The target is the TIGR04222 domain-containing membrane protein from Kribbella.

Target sequence, possibly one domain of the protein: MTRAAALSLHELSYLCGGPRRAVLTAVLALCQSEQLEIGADGRAHRLDEVGWGDALEQAVLDVVPSAGLELESIVDAVAESKAMRATRGMLAARGLALRWFPGLTGAGRRARHEVLTNPPEGLRRIAVLGAEAIQDAQLRRTLTDPTYRQRLTLTPCQTVELTP

Parent nanobody, numbered sequentially along the chain: EVQLVESGGGLVQAGGSLRLSCVASGITISTHIMAWYRQPPGNERDWVATIQGSSTKYADSVKGRFTVSRDNAKNTLYLQMNSLEPEDTATYYCWDHDYWIWGQGTLVTVSS

Predicted complex (target, then binder):
């Protein structure tokens, strides 16, 4: 049985927080590769017309324009995508998610519990714990509090790289 | 335990060549997006090369001189570095995009 530590970033995020967590994590991964940025408006903005990344990251890039799109709208567009179904399918093939019904198997719930009690570092930590694990307070508030506005001079995505 | 371990670094004269290896254990990298980064002394970590499937991309500073490749049977990523210049002096890191992990690095020193 594969331990949670051997899951890819997007498998781990899906295991711990479902499609919403997987989209959040994909957006942040794209920020770290400088293909997206999170603006003061709370929107993700596409920075490059030609991008690279795995299938889920490509699905995010496909829906995010340079003019920007809110995280919730990205989730709505990507949650039922072919790429998201493939991510769930990989977990199901590992015996961690149900194949024909929503939810996790007993093994999946145990794998989630294990990683929650000993969370990894870096972006994998955010995959496990959610947006509340983001170290940069301004970015965290931007993504978790719809009433918060940050100063225009900050580039929040860069702080995600502070832990290896 | 999941690890990436780089090797093949060392001291080489300008114009020389080195091949770096990155052996993965605990995961299979055959379908992963993999990359090499380097950190010159006292500077930020810079992107060098990425491999995705059969597609490769390179930083402008290394195009034509460096080649990234992998051997799936050995679960190993390579960086062939030719025509080395003193500016290539750095610690070189292997990066697994899918797993979001770094190796520990291997030092390359290019003397003039």
């Amino acid at each position: 049985m594969t331990r949670a530590a051997a899951l890819s970033l997007h498998e781990l995020s899906y295991l711990c927080g479902g499609p919403r967590r997987a989209v959040l994590t994909a957006v942040l991964a794209l920020c770290q590769s400088e293909q997206l940025e999170i603006g003061a408006d709370g929107r993700a903005h596409r920075l490059d017309e030609v991008g690279w990344g795995d299938a889920l990251e490509q699905a995010v890039l496909d829906v995010v324009p340079s003019a920007g799109l809110e995280l919730e709208s990205i989730v709505d567009a990507v949650a039922e995508s072919k790429a998201m179904r493939a991510t769930r399918g990989m977990l199901a093939a590992r015996g961690l998610a149900l194949r024909w019904f929503p939810g996790l198997t007993g093994a999946g719930r145990r794998a989630r519990h294990e990683v929650l009690t000993n969370p990894p570092e870096g972006l994998r930590r955010i995959a496990v714990l959610g947006a509340e694990a983001i170290q940069d307070a301004q970015l965290r508030r931007t993504l978790t509090d719809p009433t918060y506005r940050q100063r225009l001079t900050l580039t929040p995505c860069q702080t995600v790289e502070l832990t290896p | 335990e999941v690890q990436l371990v780089e090797s093949g670094g060392g001291l080489v004269q300008a114009g020389g060549s080195l091949r770096l290896s990155c052996v993965a254990s605990g995961i299979t990298i055959s379908t992963h997006i993999m990359a090499w980064y380097r950190q010159p002394p006292g500077n930020e970590r810079d992107w060098v090369a990425t491999i995705q499937g059969s597609s490769t991309k390179y930083a402008d500073s290394v195009k034509g001189r460096f080649t990234v490749s992998r051997d799936n049977a050995k679960n190993t990523l390579y960086l062939q570095m030719n025509s080395l210049e003193p500016e290539d002096t750095a610690t070189y890191y292997c990066w697994d995009h899918d797993y979001w992990i770094w190796g520990q690095g291997t030092l390359v020193t290019v003397s003039s």

All structures here are computed models, and each change in binding was likewise predicted, not measured.

Gly26 sits in the binder's CDR1 and makes no steady contact with the target. Is Gly26 to Asp tolerated without loss of affinity?

Prediction: No, affinity is lost. The model finds no reliable placement for this variant, so no contact can be read for Asp26. The parent's contacts don't explain the loss; the mutation does add a charge and a side chain where there was neither. The parent stays.

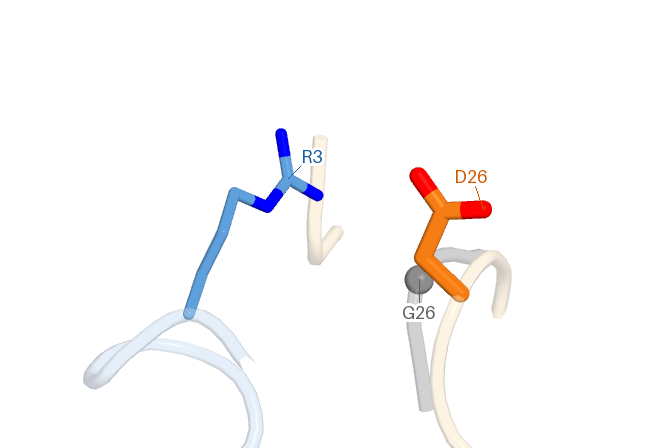
Gly26 to Asp, with the old side chain in gray, the new one in orange and target residue Arg3 in blue. Here and below, any dashes link polar atoms that lie close in one sampled model; the text goes by what most predictions agree on, which may be fewer bonds.

Lys57, in the binder's CDR2, only grazes target Trp52. What is the net effect on binding when the parent is altered to give the Lys57 to Tyr variant?

Prediction: A net loss in binding. The variant's pose is uncertain, so what Tyr57 would touch is unknown. Tyr is aromatic and could in principle suit a Trp, but it gives up the positive charge of Lys, which may be what counts. The parent stays.

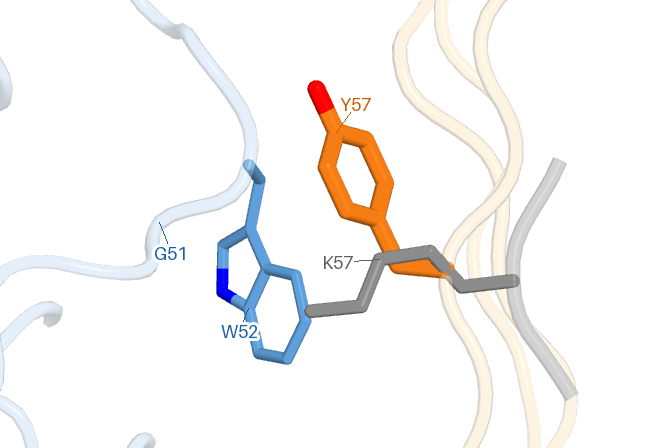
Lys57 to Tyr, shown with target residues Gly51 and Trp52.

Ile33, in CDR1, packs against target residues Trp52, Gly53 and Asp54. True or false: relative to the parent, Ile33 to Ser would favor binding to the target.

Prediction: False; it would disfavor binding. No trustworthy pose emerges for the variant. Ser is smaller and more polar than Ile, so it probably covers the Trp52 surface less well. The parent stays.

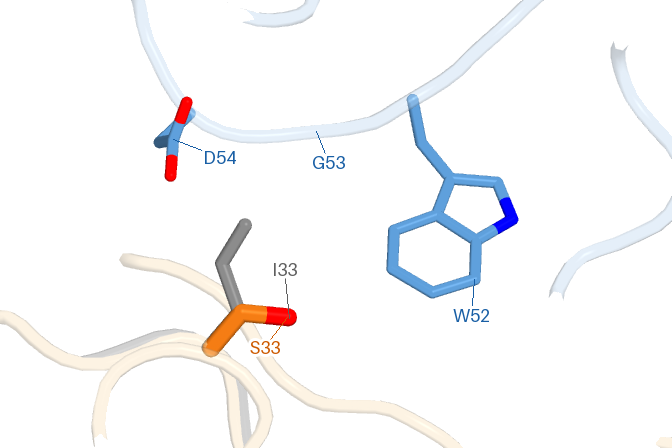
Ile33 to Ser, with the variant laid onto the earlier design's pose, beside target residues Trp52, Gly53 and Asp54.

Gly53, in CDR2, has no steady contact with the target. Does Gly53 to Asp improve binding to the target?

Prediction: Yes. Asp53 makes no steady contact either; the changes are elsewhere. Binder Trp47 now packs on target Trp52, and the Trp100 side chain hydrogen-bonds to target Gln32, while the Tyr99 side chain loses its hydrogen bond to the backbone of target Ala6. Why a residue that touches nothing should help is not clear from these contacts. This variant becomes the parent.

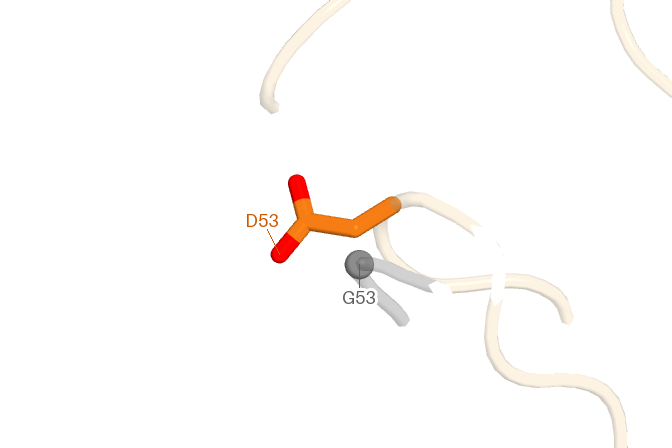
Gly53 to Asp, where no target residue is close enough to be drawn.

Ile33 still packs on target Trp52, Gly53 and Asp54. Is Ile33 to Leu, a swap between two greasy side chains of equal size, tolerated without loss of affinity?

Prediction: No, affinity is lost, and by a large margin. The variant can't be placed with confidence. Since Leu matches Ile in size and greasiness, the branched shape of Ile may matter here, though the contacts can't confirm it. The parent stays.

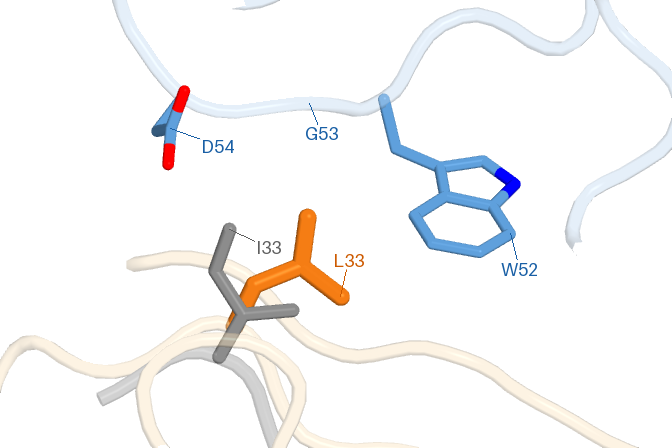
Ile33 to Leu, shown with target residues Trp52, Gly53 and Asp54.

In the new parent, the Lys57 side chain hydrogen-bonds to the backbone of target Gly51. What is the net effect on binding when the parent is altered to give the Lys57 to Ile variant?

Prediction: A net loss in binding, and a large one. The model settles on no dependable pose. Ile has neither a charge nor any side-chain group able to hydrogen-bond, so the link to Gly51 can't be kept. The parent stays.

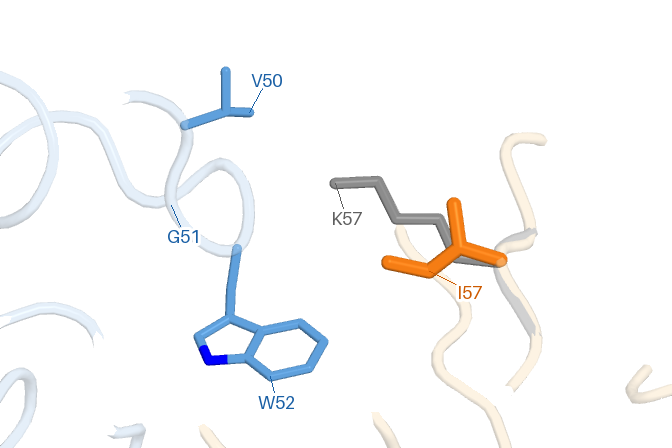
Lys57 to Ile, with the variant laid onto the earlier design's pose, near target residues Val50, Gly51 and Trp52.

Asp98, in CDR3, pairs with target Leu9 through a hydrogen bond between the two backbones. True or false: relative to the parent, Asp98 to Lys would favor binding to the target.

Prediction: False; it would strongly disfavor binding. The variant's position is unresolved. A backbone bond doesn't use the side chain directly, but the long side chain of Lys may be hard to accommodate where the two chains run so close. The parent stays.

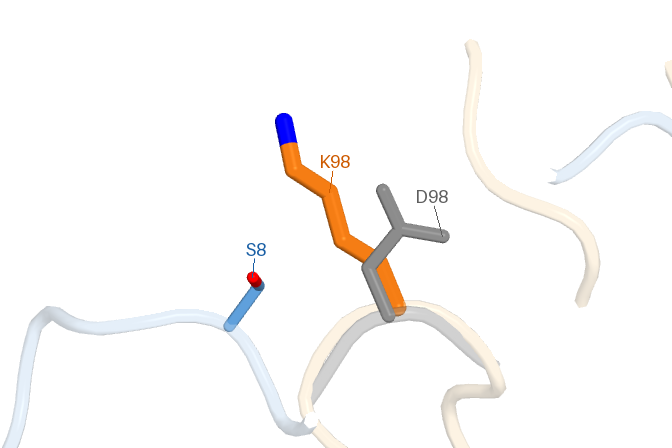
Asp98 to Lys, shown with target residue Ser8.

Tyr99, in CDR3, packs on target Ala5, Ala6, Leu7 and Arg124. Its side chain hydrogen-bonds to the backbone of Ala5, and its own backbone hydrogen-bonds to Arg124. Does Tyr99 to Lys improve binding to the target?

Prediction: No, it makes binding much worse. No confident placement is found. Lys brings a positive charge to a largely greasy patch that also holds the positively charged Arg124, a likely mismatch. The parent stays.

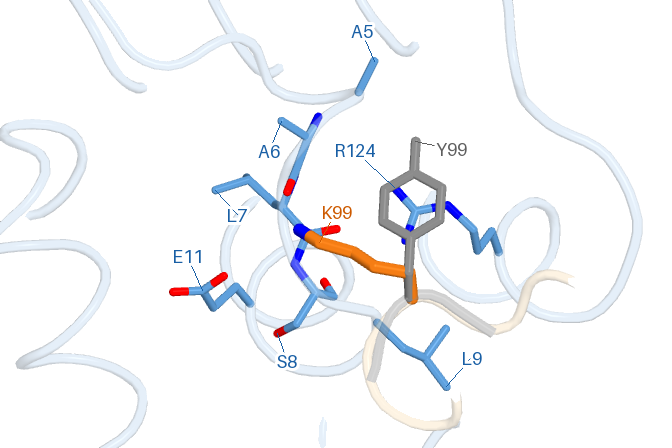
Tyr99 to Lys, with the variant laid onto the earlier design's pose, near target residues including Ala5, Ala6, Leu7 and Arg124.

Thr50, in CDR2, packs on target Trp52. Is Thr50 to Tyr tolerated without loss of affinity?

Prediction: No, affinity is lost, and heavily. The model is unsure how this variant would sit. Tyr is much larger than Thr, and the added bulk may not fit. The parent stays.

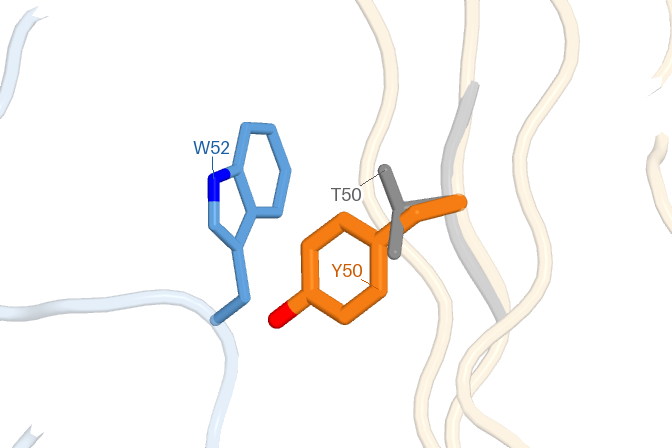
Thr50 to Tyr, with the variant laid onto the earlier design's pose, beside target residue Trp52.

Gln52, in CDR2, packs on target Gly53 and hydrogen-bonds through its side chain to that residue's backbone. What is the net effect on binding when the parent is altered to give the Gln52 to Leu variant?

Prediction: A large net loss in binding. The pose can't be trusted, so new contacts are unknown. Leu is near Gln in size but can't hydrogen-bond through its side chain, which probably accounts for at least part of the loss. The parent stays.

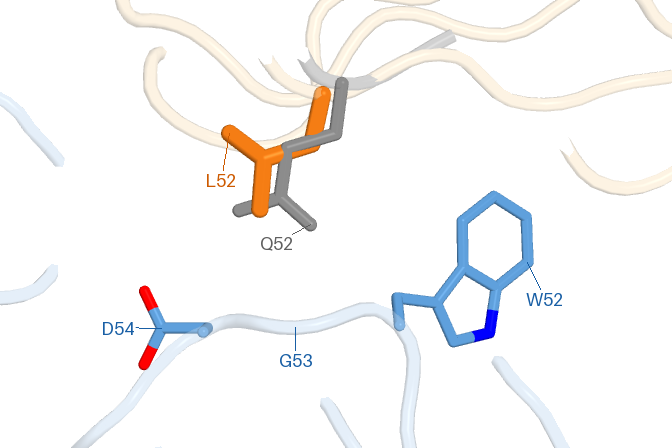
Gln52 to Leu, shown with target residues Trp52, Gly53 and Asp54.

Tyr99 comes up again, with its packing on target Ala5, Ala6, Leu7 and Arg124 and its two hydrogen bonds. True or false: relative to the parent, Tyr99 to Met would favor binding to the target.

Prediction: True. Met99 packs on Ala6 and Leu7 and keeps the backbone hydrogen bond to Arg124, though the side-chain bond to Ala5 is gone. Binder Val2 now packs on Ala5 and Ala6, and Ile27 on Ala6, while His97 loses Asp54. An uncharged, greasy side chain plausibly suits this patch. This variant becomes the parent.

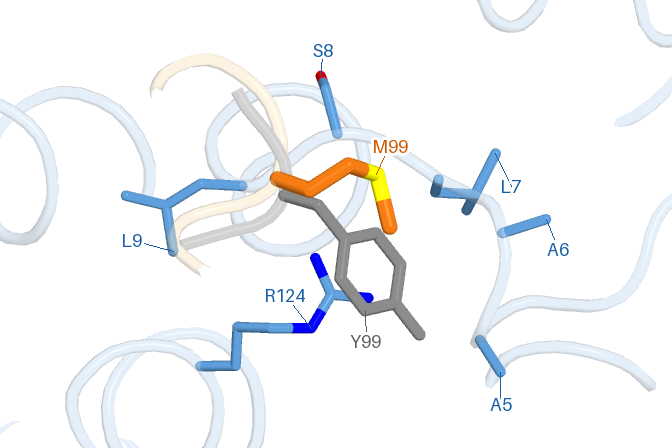
Tyr99 to Met, shown with target residues including Ala5, Ala6, Leu7 and Arg124.

Thr50 still packs on target Trp52. Does Thr50 to Ile improve binding to the target?

Prediction: No, it makes binding worse. Ile50 keeps the Trp52 contact, and His97 gains packing on Asp54, but Val2 leaves Ala5 and Gln52 no longer packs on Gly53. As Ile is also larger than Thr, limited room remains a reasonable guess. The parent stays.

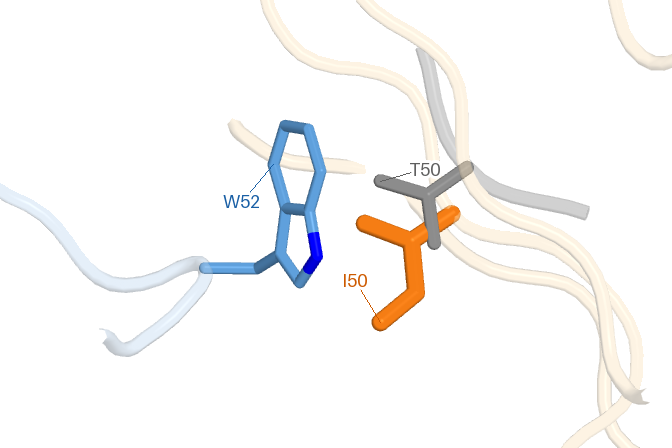
Thr50 to Ile, shown with target residue Trp52.

Trp100, in CDR3, packs on target Leu9, Ala29, Gln32 and Leu123, and its side chain hydrogen-bonds to Gln32. Is Trp100 to Glu tolerated without loss of affinity?

Prediction: No, affinity is lost, by a wide margin. Glu100 still touches Leu9 and Leu123 but loses Ala29 and Gln32. Some contacts around target Trp52 and Asp54 are gained and others lost. A charged side chain is a poor replacement for a broad aromatic one on a mostly greasy surface. The parent stays.

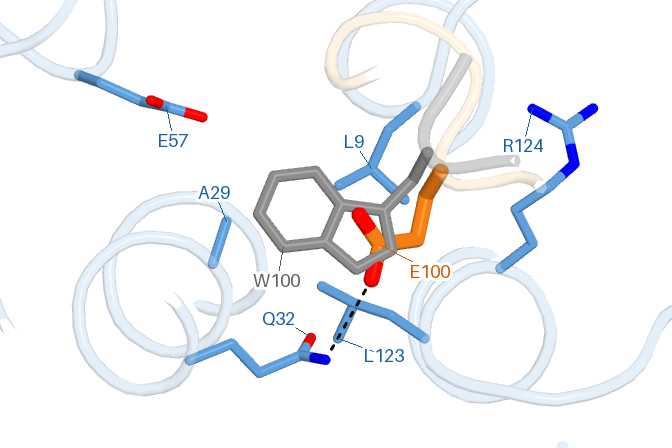
Trp100 to Glu, shown with target residues including Leu9, Ala29, Gln32 and Leu123.

Asp98 keeps its backbone-to-backbone hydrogen bond with target Leu9, and it lies close to target Asp54, which is also negative. What is the net effect on binding when the parent is altered to give the Asp98 to Ser variant?

Prediction: A net gain in binding. Ser98 keeps the bond with Leu9, and binder Trp100 and Trp102 now pack on target Leu162. Removing the repulsion between like charges, with a small side chain, is the likely benefit. This variant becomes the parent.

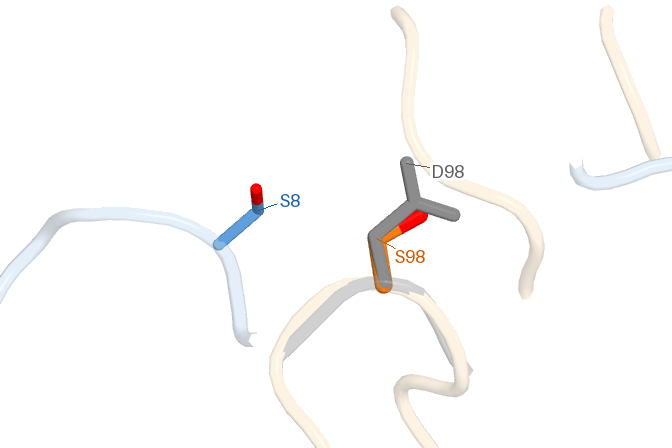
Asp98 to Ser, shown with target residue Ser8.

Ser98 now holds the backbone pairing with target Leu9. True or false: relative to the parent, Ser98 to Leu would favor binding to the target.

Prediction: False; it would disfavor binding severely. The variant has no reliable pose. Leu is uncharged, so charge isn't the problem; its bulk may be. The parent stays.

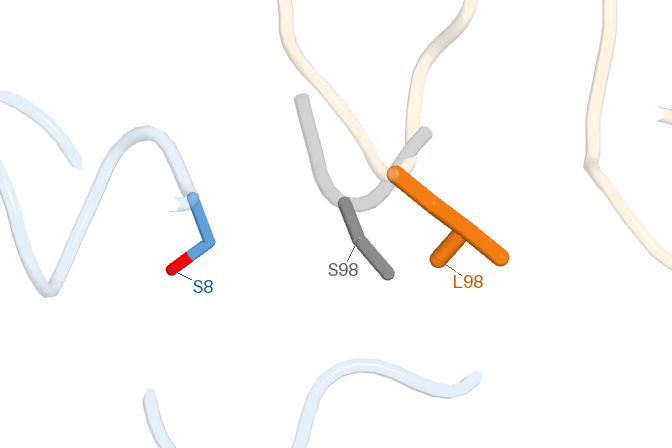
Ser98 to Leu, shown with target residue Ser8.

Ile27, in CDR1, packs on target Ala6. Does Ile27 to Asp improve binding to the target?

Prediction: No, it makes binding worse. Asp27 still touches Ala6, but Val2 loses Ala5 and Trp100 loses Leu162. A charged group against a greasy Ala is probably a weaker match than Ile. The parent stays.

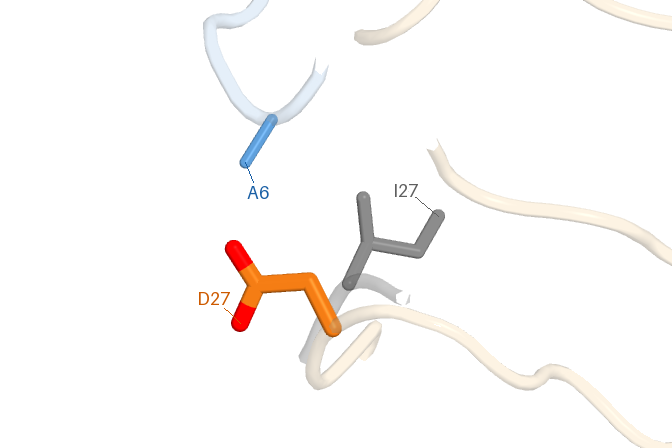
Ile27 to Asp, shown with target residue Ala6.

Trp95, in CDR3, packs on target Trp52 and Leu162. Is Trp95 to His tolerated without loss of affinity?

Prediction: Yes, and affinity even improves. Yet His95 has no steady contact with the target, and Val2, Ile27 and Ala35 lose their packing on Ala5, Ala6 and Trp52 respectively. The contacts don't explain the gain. This variant becomes the parent, and as the last one it is the best design overall.

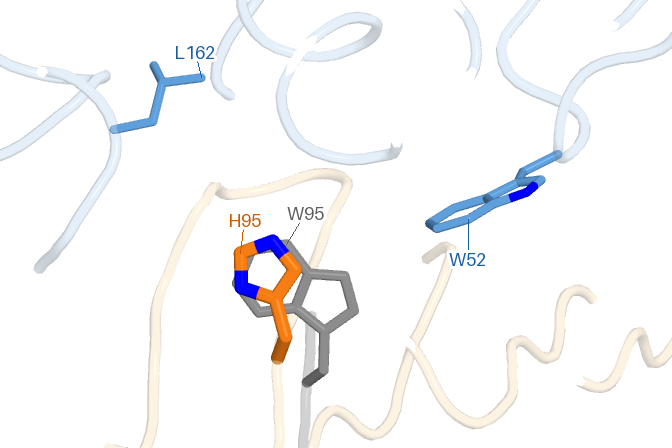
Trp95 to His, shown with target residues Trp52 and Leu162.

The final design carries Gly53 to Asp, Trp95 to His, Asp98 to Ser and Tyr99 to Met, and is predicted to bind far better than the starting nanobody: EVQLVESGGGLVQAGGSLRLSCVASGITISTHIMAWYRQPPGNERDWVATIQDSSTKYADSVKGRFTVSRDNAKNTLYLQMNSLEPEDTATYYCHDHSMWIWGQGTLVTVSS

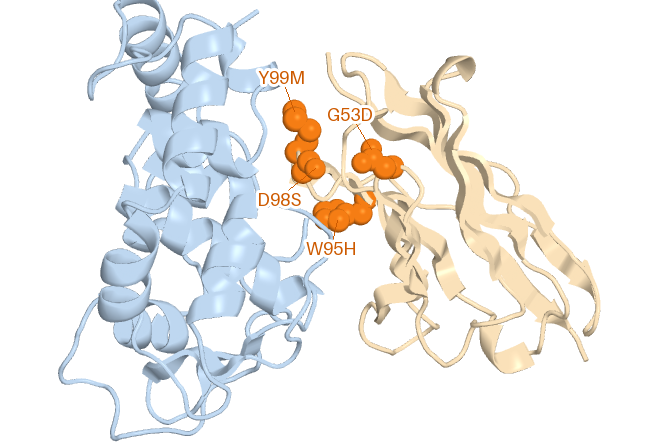
The whole final complex, with the target in pale blue, the binder in pale orange and the side chains that differ from the start as orange spheres.

What does this target want from a binder? Around target Trp52, the predictions favor Ile at 33, where even Leu fails, and the modest Thr at 50, where larger side chains lose. Lys at 57 is favored over Tyr or Ile, and its side chain bonds to the backbone of Val50 and Gly51 in the final model. Gln is favored over Leu at 52, beside Gly53. His97 packs on Trp52 and hydrogen-bonds to Glu57, but no replacement was tried there.

On the greasy side of the site, the predictions favor a broad aromatic at 100, against Leu9, Ala29 and Leu123, and an uncharged side chain at 99, with Met ahead of Tyr and Lys poor. Position 98 favors a small side chain beside the backbone bond to Leu9: Ser beats Asp, while Lys and Leu fail badly. Charge is best avoided at 27, 99 and 100, and Asp at 26.

The gains from Asp53 and His95 remain unexplained, so they are safer taken as results for this design than as general rules.